Mutating an antibody Fv against a Bacteroidaceae PARP-type domain

The binder covered an acidic stretch of helix and loop, plus a neighbouring hydrophobic patch, on a PARP-type domain-containing protein from Bacteroidaceae. All structures and binding outcomes here were predicted by computation, not measured.

Target: MPKEINRRKPIARKQHKCNFCGGIIEKGEKYDNATLEFDGTVYTWKSHLHCLNIASEIDDYDEEGISEDDFATWINEYVHDNHYDDEIDDICVEWQNKSIPELAKMIDKELHIELK

Starting Fv: VH: EVQLVESGGGLVQPGGSLRLSCAASGLKSGLREMSWVRQAPGKGLEWVSVFRYMGKTYNADSVKGRFTISRDNSKNTLYLQMNSLRAEDTAVYYCARHLRLGSMGVWGQGTTVTVSS VL: DIQMTQSPSSLSASVGDRVTITCRASQSVGIFLNWYQQKPGKAPKLLIYAASKLHSGVPSRFSGSGSGTDFTLTISSLQPEDFAIYYCQEYNFKTNLSTFGPGTKVDIK

Co-folded model of the target and the binder:
Amino acid sequence: MPKEINRRKPIARKQHKCNFCGGIIEKGEKYDNATLEFDGTVYTWKSHLHCLNIASEIDDYDEEGISEDDFATWINEYVHDNHYDDEIDDICVEWQNKSIPELAKMIDKELHIELK
Amino acid sequence: EVQLVESGGGLVQPGGSLRLSCAASGLKSGLREMSWVRQAPGKGLEWVSVFRYMGKTYNADSVKGRFTISRDNSKNTLYLQMNSLRAEDTAVYYCARHLRLGSMGVWGQGTTVTVSS
Amino acid sequence: DIQMTQSPSSLSASVGDRVTITCRASQSVGIFLNWYQQKPGKAPKLLIYAASKLHSGVPSRFSGSGSGTDFTLTISSLQPEDFAIYYCQEYNFKTNLSTFGPGTKVDIK
Repeated sequence: MPKEINRRKPIARKQHKCNFCGGIIEKGEKYDNATLEFDGTVYTWKSHLHCLNIASEIDDYDEEGISEDDFATWINEYVHDNHYDDEIDDICVEWQNKSIPELAKMIDKELHIELK
Repeated sequence: EVQLVESGGGLVQPGGSLRLSCAASGLKSGLREMSWVRQAPGKGLEWVSVFRYMGKTYNADSVKGRFTISRDNSKNTLYLQMNSLRAEDTAVYYCARHLRLGSMGVWGQGTTVTVSS
Repeated sequence: DIQMTQSPSSLSASVGDRVTITCRASQSVGIFLNWYQQKPGKAPKLLIYAASKLHSGVPSRFSGSGSGTDFTLTISSLQPEDFAIYYCQEYNFKTNLSTFGPGTKVDIK
């Protein structure tokens, strides 16, 4: 497991790449910025807050933690597990042709639907 | 149209074993997500076990360690291996195919398991 | 573990009545709540998924509402074929476990 050296939730002053979904963290967006250490290497891990929320739902990983590939795999498994349409023998039309960043937003929204 | 037919139920003594089968027809590919659900005489529905799309399996606490869900994709058949059977396992056992968000949209007719001395 | 309750446990109603059945979860299940109808000697049938979405082929007199812990199934005008037992079912996407409610019997008055 990577060691957490530092973690902050700043406002982005420029665009950044999310290390989970590969999508854009926009200027003005609050995001997670972690400084991690693994096997003697110190590095930064920047993520959308919604992608960090999703990553917290992902089960145990090896010493390296959750990669971009692991995240994408989990996203695709979630969609296939929860949004499959037997009539067309494919995932539901609303979920088709979406990028990993788009799917992450849709999943985070679905997991956090609030009462009205 | 997907259809499910359970078989393998019967009378068995406590401590015995039984394997249930669920044959699926009308599939385009694979069984995908399937569950076993049981109903004791005069009682409500109880979820028992699930086989998820990517091959992970999960069991209710009441059967954990005793029941094993599995499948044979070449035969489009889901199985429930039941070991160390108890009287409280007496029920009609249904297999069900999942749709969205954990819902079960296609059900078989059920097969009866009776665990009695 | 998530515990499910249903109210009432049984009711008697006449054809044409509006019937309301409630389901309560011991902790929030979001919208991961499904409703089923079961007639004697038959397998259950899915009515409502995702708290409020009508399954294909289910009559529009059935509707569902709620989120979190409190959910309602409504039959707007009860028909003779609606006398059955109704079950709610939660799905926990974190544990991959599921729990059915104890059921609500709807009988003819």

HC and LC mark the binder's heavy and light chains, each numbered sequentially; other residues are the target's. Each trial was compared with the parent sequence, the best design up to then.

The first trial was LC G30Y, at a CDR-L1 glycine with no steady target contact. Here the mutation lowered predicted binding. No reliable pose emerged, so contacts couldn't explain it.

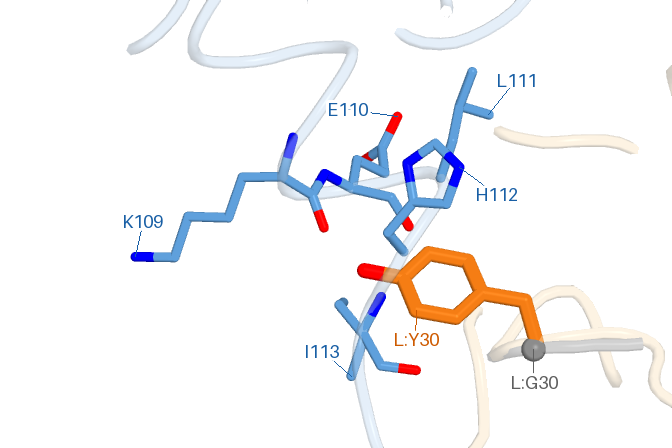
LC G30Y overlaid on the parent's pose near target Glu110, Leu111 and Ile113, with the old residue gray, the new orange and the target blue. Throughout, dashed lines are the polar contacts of just the one model drawn; the text counts only contacts that most of the models share.

HC R52K changed a CDR-H2 arginine that lay against helical Asp81 and formed a salt bridge with it. My read on the prediction: probably a gain in affinity. Lysine kept both contacts, and the HC Tyr53 backbone gained a hydrogen bond to Asp81. Perhaps the smaller charged group let the loop settle closer. This became the parent sequence.

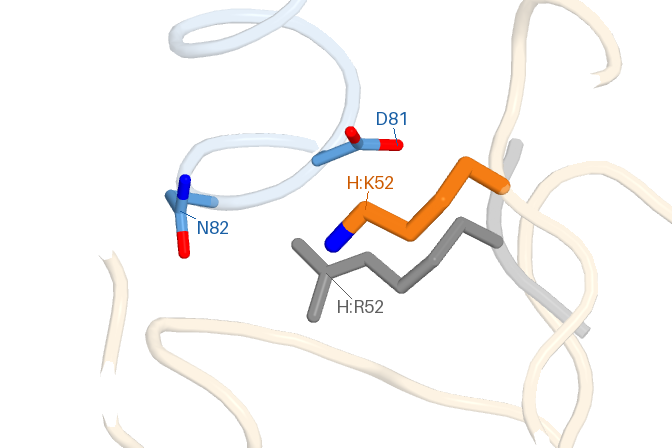
HC R52K with target Asp81 and Asn82.

Let's talk about HC R32M, in CDR-H1, where arginine hydrogen-bonded to the His80 backbone, rested on Tyr84 and paired with Asp86. It hurt modelled binding. The pose became uncertain, plausibly because methionine could replace neither the charge nor the hydrogen bond.

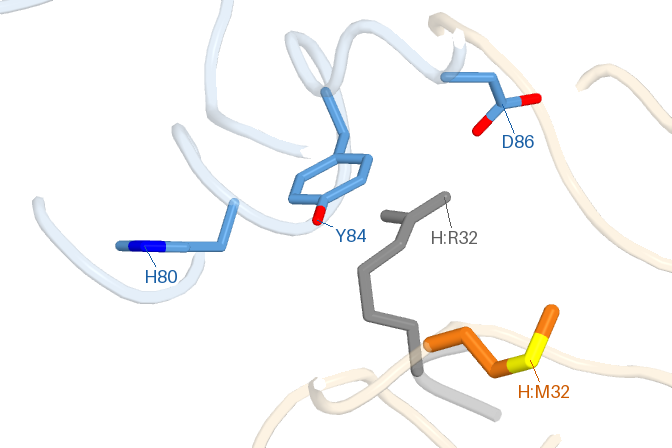
HC R32M with target His80, Tyr84 and Asp86.

HC Y53N replaced a CDR-H2 tyrosine whose ring met His80 and whose backbone bonded to Asp81. Here predicted binding held steady. Asparagine only grazed those residues, suggesting the ring was dispensable, but the parent stayed.

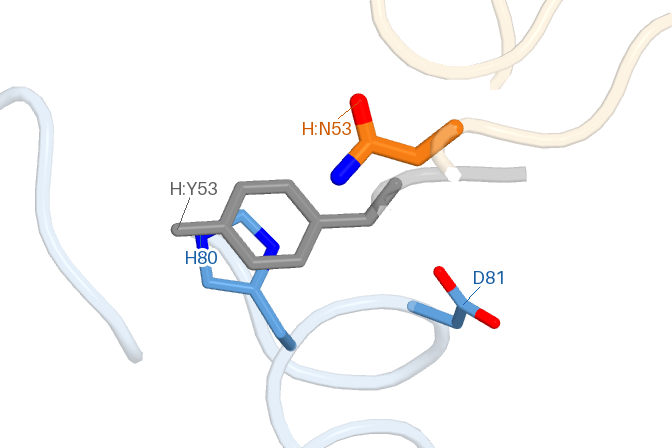
HC Y53N with target His80 and Asp81.

Next came HC R32I with LC I31L, replacing that same arginine and a CDR-L1 isoleucine touching Ile113. My read: probably a loss in computed affinity. HC Ile32 retained only the Tyr84 contact, and LC Leu31 had no steady partner. Either could be responsible, though the methionine result made me suspect the missing arginine.

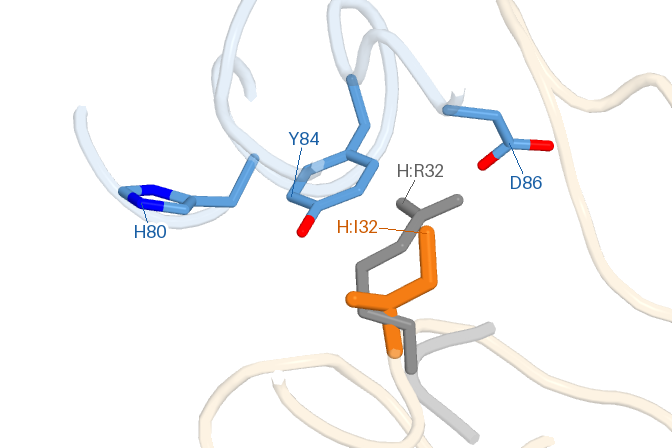
HC R32I with target His80, Tyr84 and Asp86.

Let's take HC E33N with LC F93L. The CDR-H1 glutamate pressed against the like-charged Asp81, while the CDR-L3 phenylalanine touched Glu57 and Leu111. The pair helped predicted binding and was carried forward. Asparagine stayed against Asp81, leucine kept Leu111, and LC Phe32 reached Glu110. Relief of charge repulsion was a plausible reason, but neither mutation was tested alone.

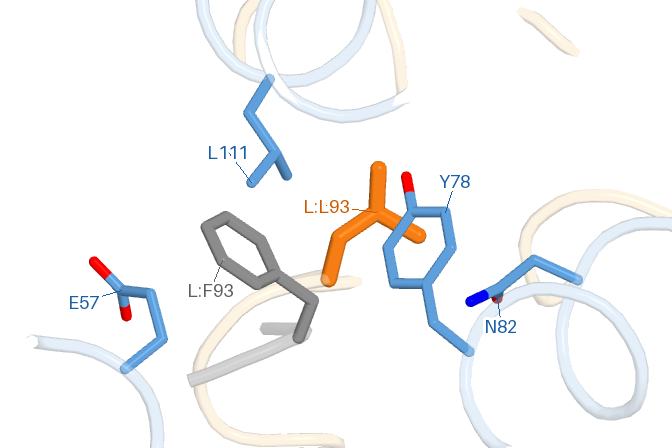
LC F93L with target Glu57, Tyr78, Asn82 and Leu111.

HC N33S and LC S28E changed the new asparagine beside Asp81 and a CDR-L1 serine with no steady contact. Here the pair lowered modelled binding. HC Ser33 hydrogen-bonded to Asp81 and LC Glu28 found no partner. HC Arg100 lost its bonds to His83 and Glu94, pairing with Asp85 instead. That shift, or extra negative charge near an acidic target, may have been the cost.

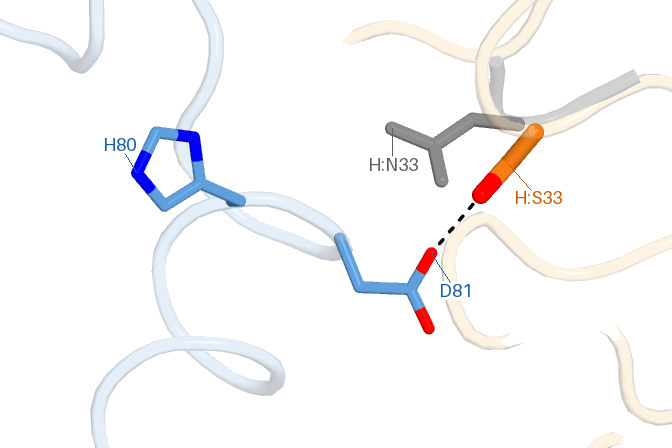
HC N33S with target His80 and Asp81.

HC K28H altered a CDR-H1 lysine that bonded to the Glu87 backbone and touched Asp89, both in a loop. My read on the model: probably no real difference. Histidine merely brushed Asp89, so those contacts apparently counted for little. Lysine stayed.

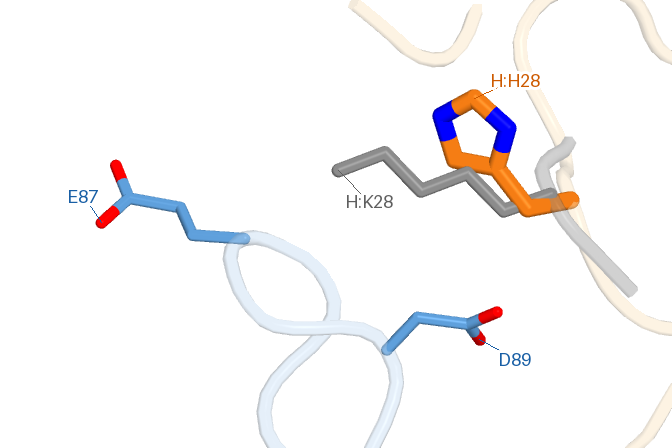
HC K28H with target Glu87 and Asp89.

Now for HC L101S, in CDR-H3, where leucine lay against His83 and made a backbone-to-backbone hydrogen bond with Asn82. It hurt predicted binding badly. No dependable pose remained. Serine has the same backbone groups, so the loss of hydrophobic bulk was the likelier cause.

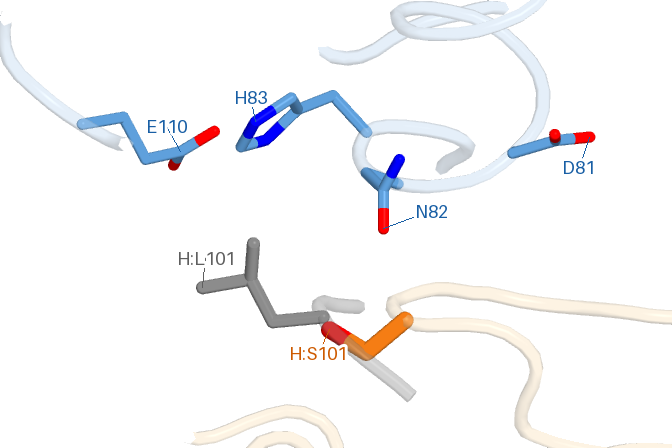
HC L101S with target Asn82, His83 and Glu110.

HC G102Q replaced the next CDR-H3 residue, a glycine that hardly reached Asn82. Here computed binding rose. Glutamine hydrogen-bonded to Asn82 and the Asp81 backbone, while LC Phe32 and LC Leu93 gained contacts with Tyr78 and Trp74, respectively. The long amide likely reached polar groups at the helix end that glycine couldn't. It joined the parent sequence.

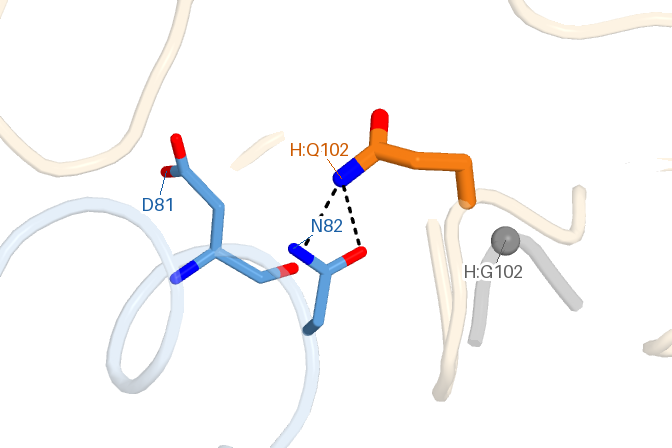
HC G102Q with target Asp81 and Asn82.

HC N33D came with LC I31F. In this parent, the asparagine hydrogen-bonded to Asp81 and the isoleucine touched Glu110. My read: probably a loss in predicted affinity. The phenylalanine added contact with Leu111, but the aspartate put negative charge beside Asp81, and the HC Tyr53 backbone bond disappeared. Repulsion seemed likely, although the pairing left the blame unsettled.

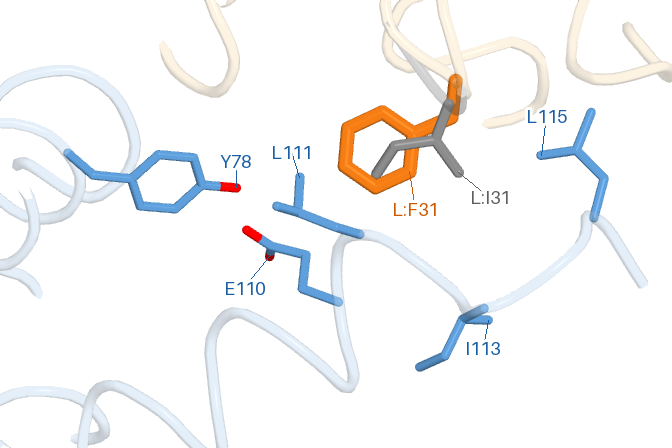
LC I31F with target Tyr78, Glu110, Leu111 and Ile113.

Let's talk about HC M54R with LC G30Y. The CDR-H2 methionine rested on helical Glu77, and the glycine still had no steady contact. Together they helped modelled binding, and both were kept. Arginine formed a salt bridge with Glu77, while tyrosine hydrogen-bonded to Glu57 and lay against Leu111 and Ile113. Since LC G30Y alone had fared worse on the starting sequence, either the intervening changes made it useful or the arginine carried the pair.

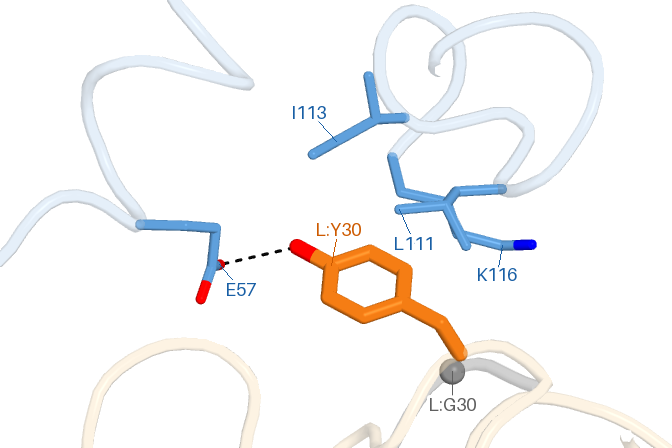
LC G30Y with target Glu57, Leu111 and Ile113.

LC L93Y changed the leucine now nestled against Glu57, Trp74 and Tyr78. Here predicted binding fell sharply. Tyrosine bonded to Glu57 and reached Leu111 but lost Tyr78, and HC Arg32 lost its Asp86 salt bridge. The larger, more polar side chain may have shifted the Fv, though the contacts didn't explain so large a drop.

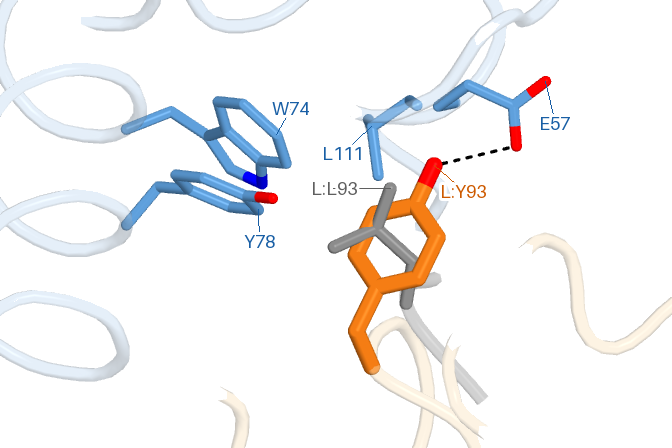
LC L93Y with target Glu57, Trp74, Tyr78 and Leu111.

HC K52F replaced the lysine paired with Asp81. My read on the prediction: probably a loss in affinity. Phenylalanine still touched Asp81 but could form no salt bridge, suggesting that positive charge mattered here.

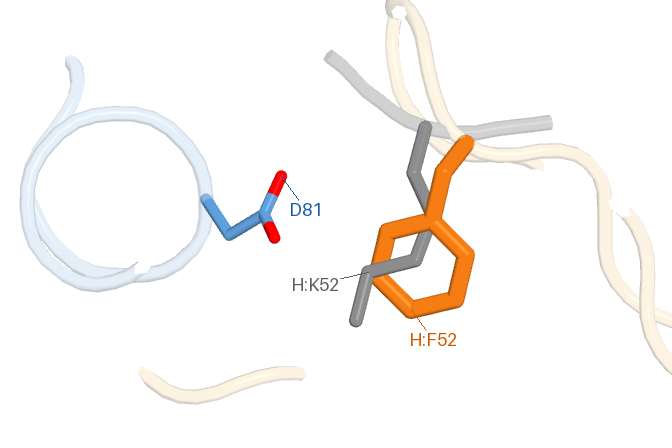
HC K52F with target Asp81.

Let's look at HC L101F, where leucine now touched Asn82, His83 and Glu110 and retained its backbone bond. It didn't appreciably change computed binding, so leucine stayed. Phenylalanine touched the same residues without that bond, which fit the idea that hydrophobic bulk mattered most.

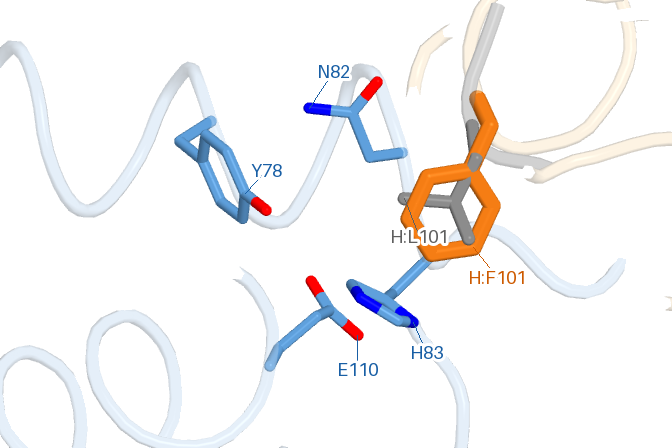
HC L101F with target Asn82, His83 and Glu110.

The best design overall carried HC E33N, R52K, M54R and G102Q, plus LC G30Y and F93L. Its predicted binding was far better than the start's, with a confidently modelled interface.

Final Fv: VH: EVQLVESGGGLVQPGGSLRLSCAASGLKSGLRNMSWVRQAPGKGLEWVSVFKYRGKTYNADSVKGRFTISRDNSKNTLYLQMNSLRAEDTAVYYCARHLRLQSMGVWGQGTTVTVSS VL: DIQMTQSPSSLSASVGDRVTITCRASQSVYIFLNWYQQKPGKAPKLLIYAASKLHSGVPSRFSGSGSGTDFTLTISSLQPEDFAIYYCQEYNLKTNLSTFGPGTKVDIK

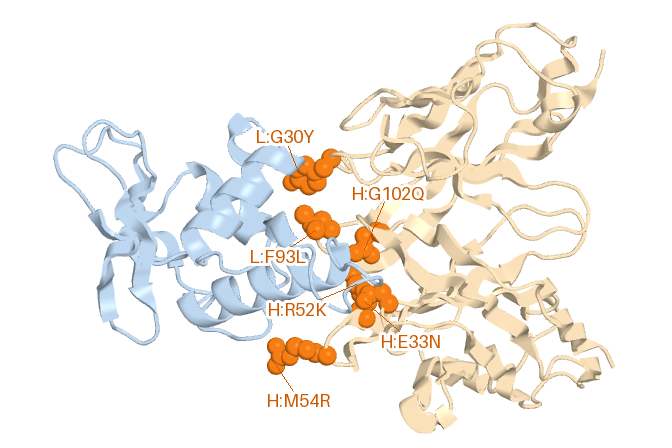
The final complex, with the target pale blue, the binder pale orange and side chains differing from the start as orange spheres.

Against this target, the predictions favored positive charge facing the acids: arginine at HC 32 for Asp86, lysine at HC 52 for Asp81 and, less certainly, arginine at HC 54 for Glu77. Near the helix end, they favored neutral amides at HC 33 and HC 102 and a large hydrophobic side chain at HC 101. On the hydrophobic patch, the best design had leucine at LC 93 and tyrosine at LC 30, the latter favored only in combination. HC 28 and HC 53 tolerated the substitutions tried. The predictions argued against uncharged replacements at HC 32 or HC 52, serine at HC 101, tyrosine at LC 93 and, on evidence from paired mutations, an acid beside Asp81.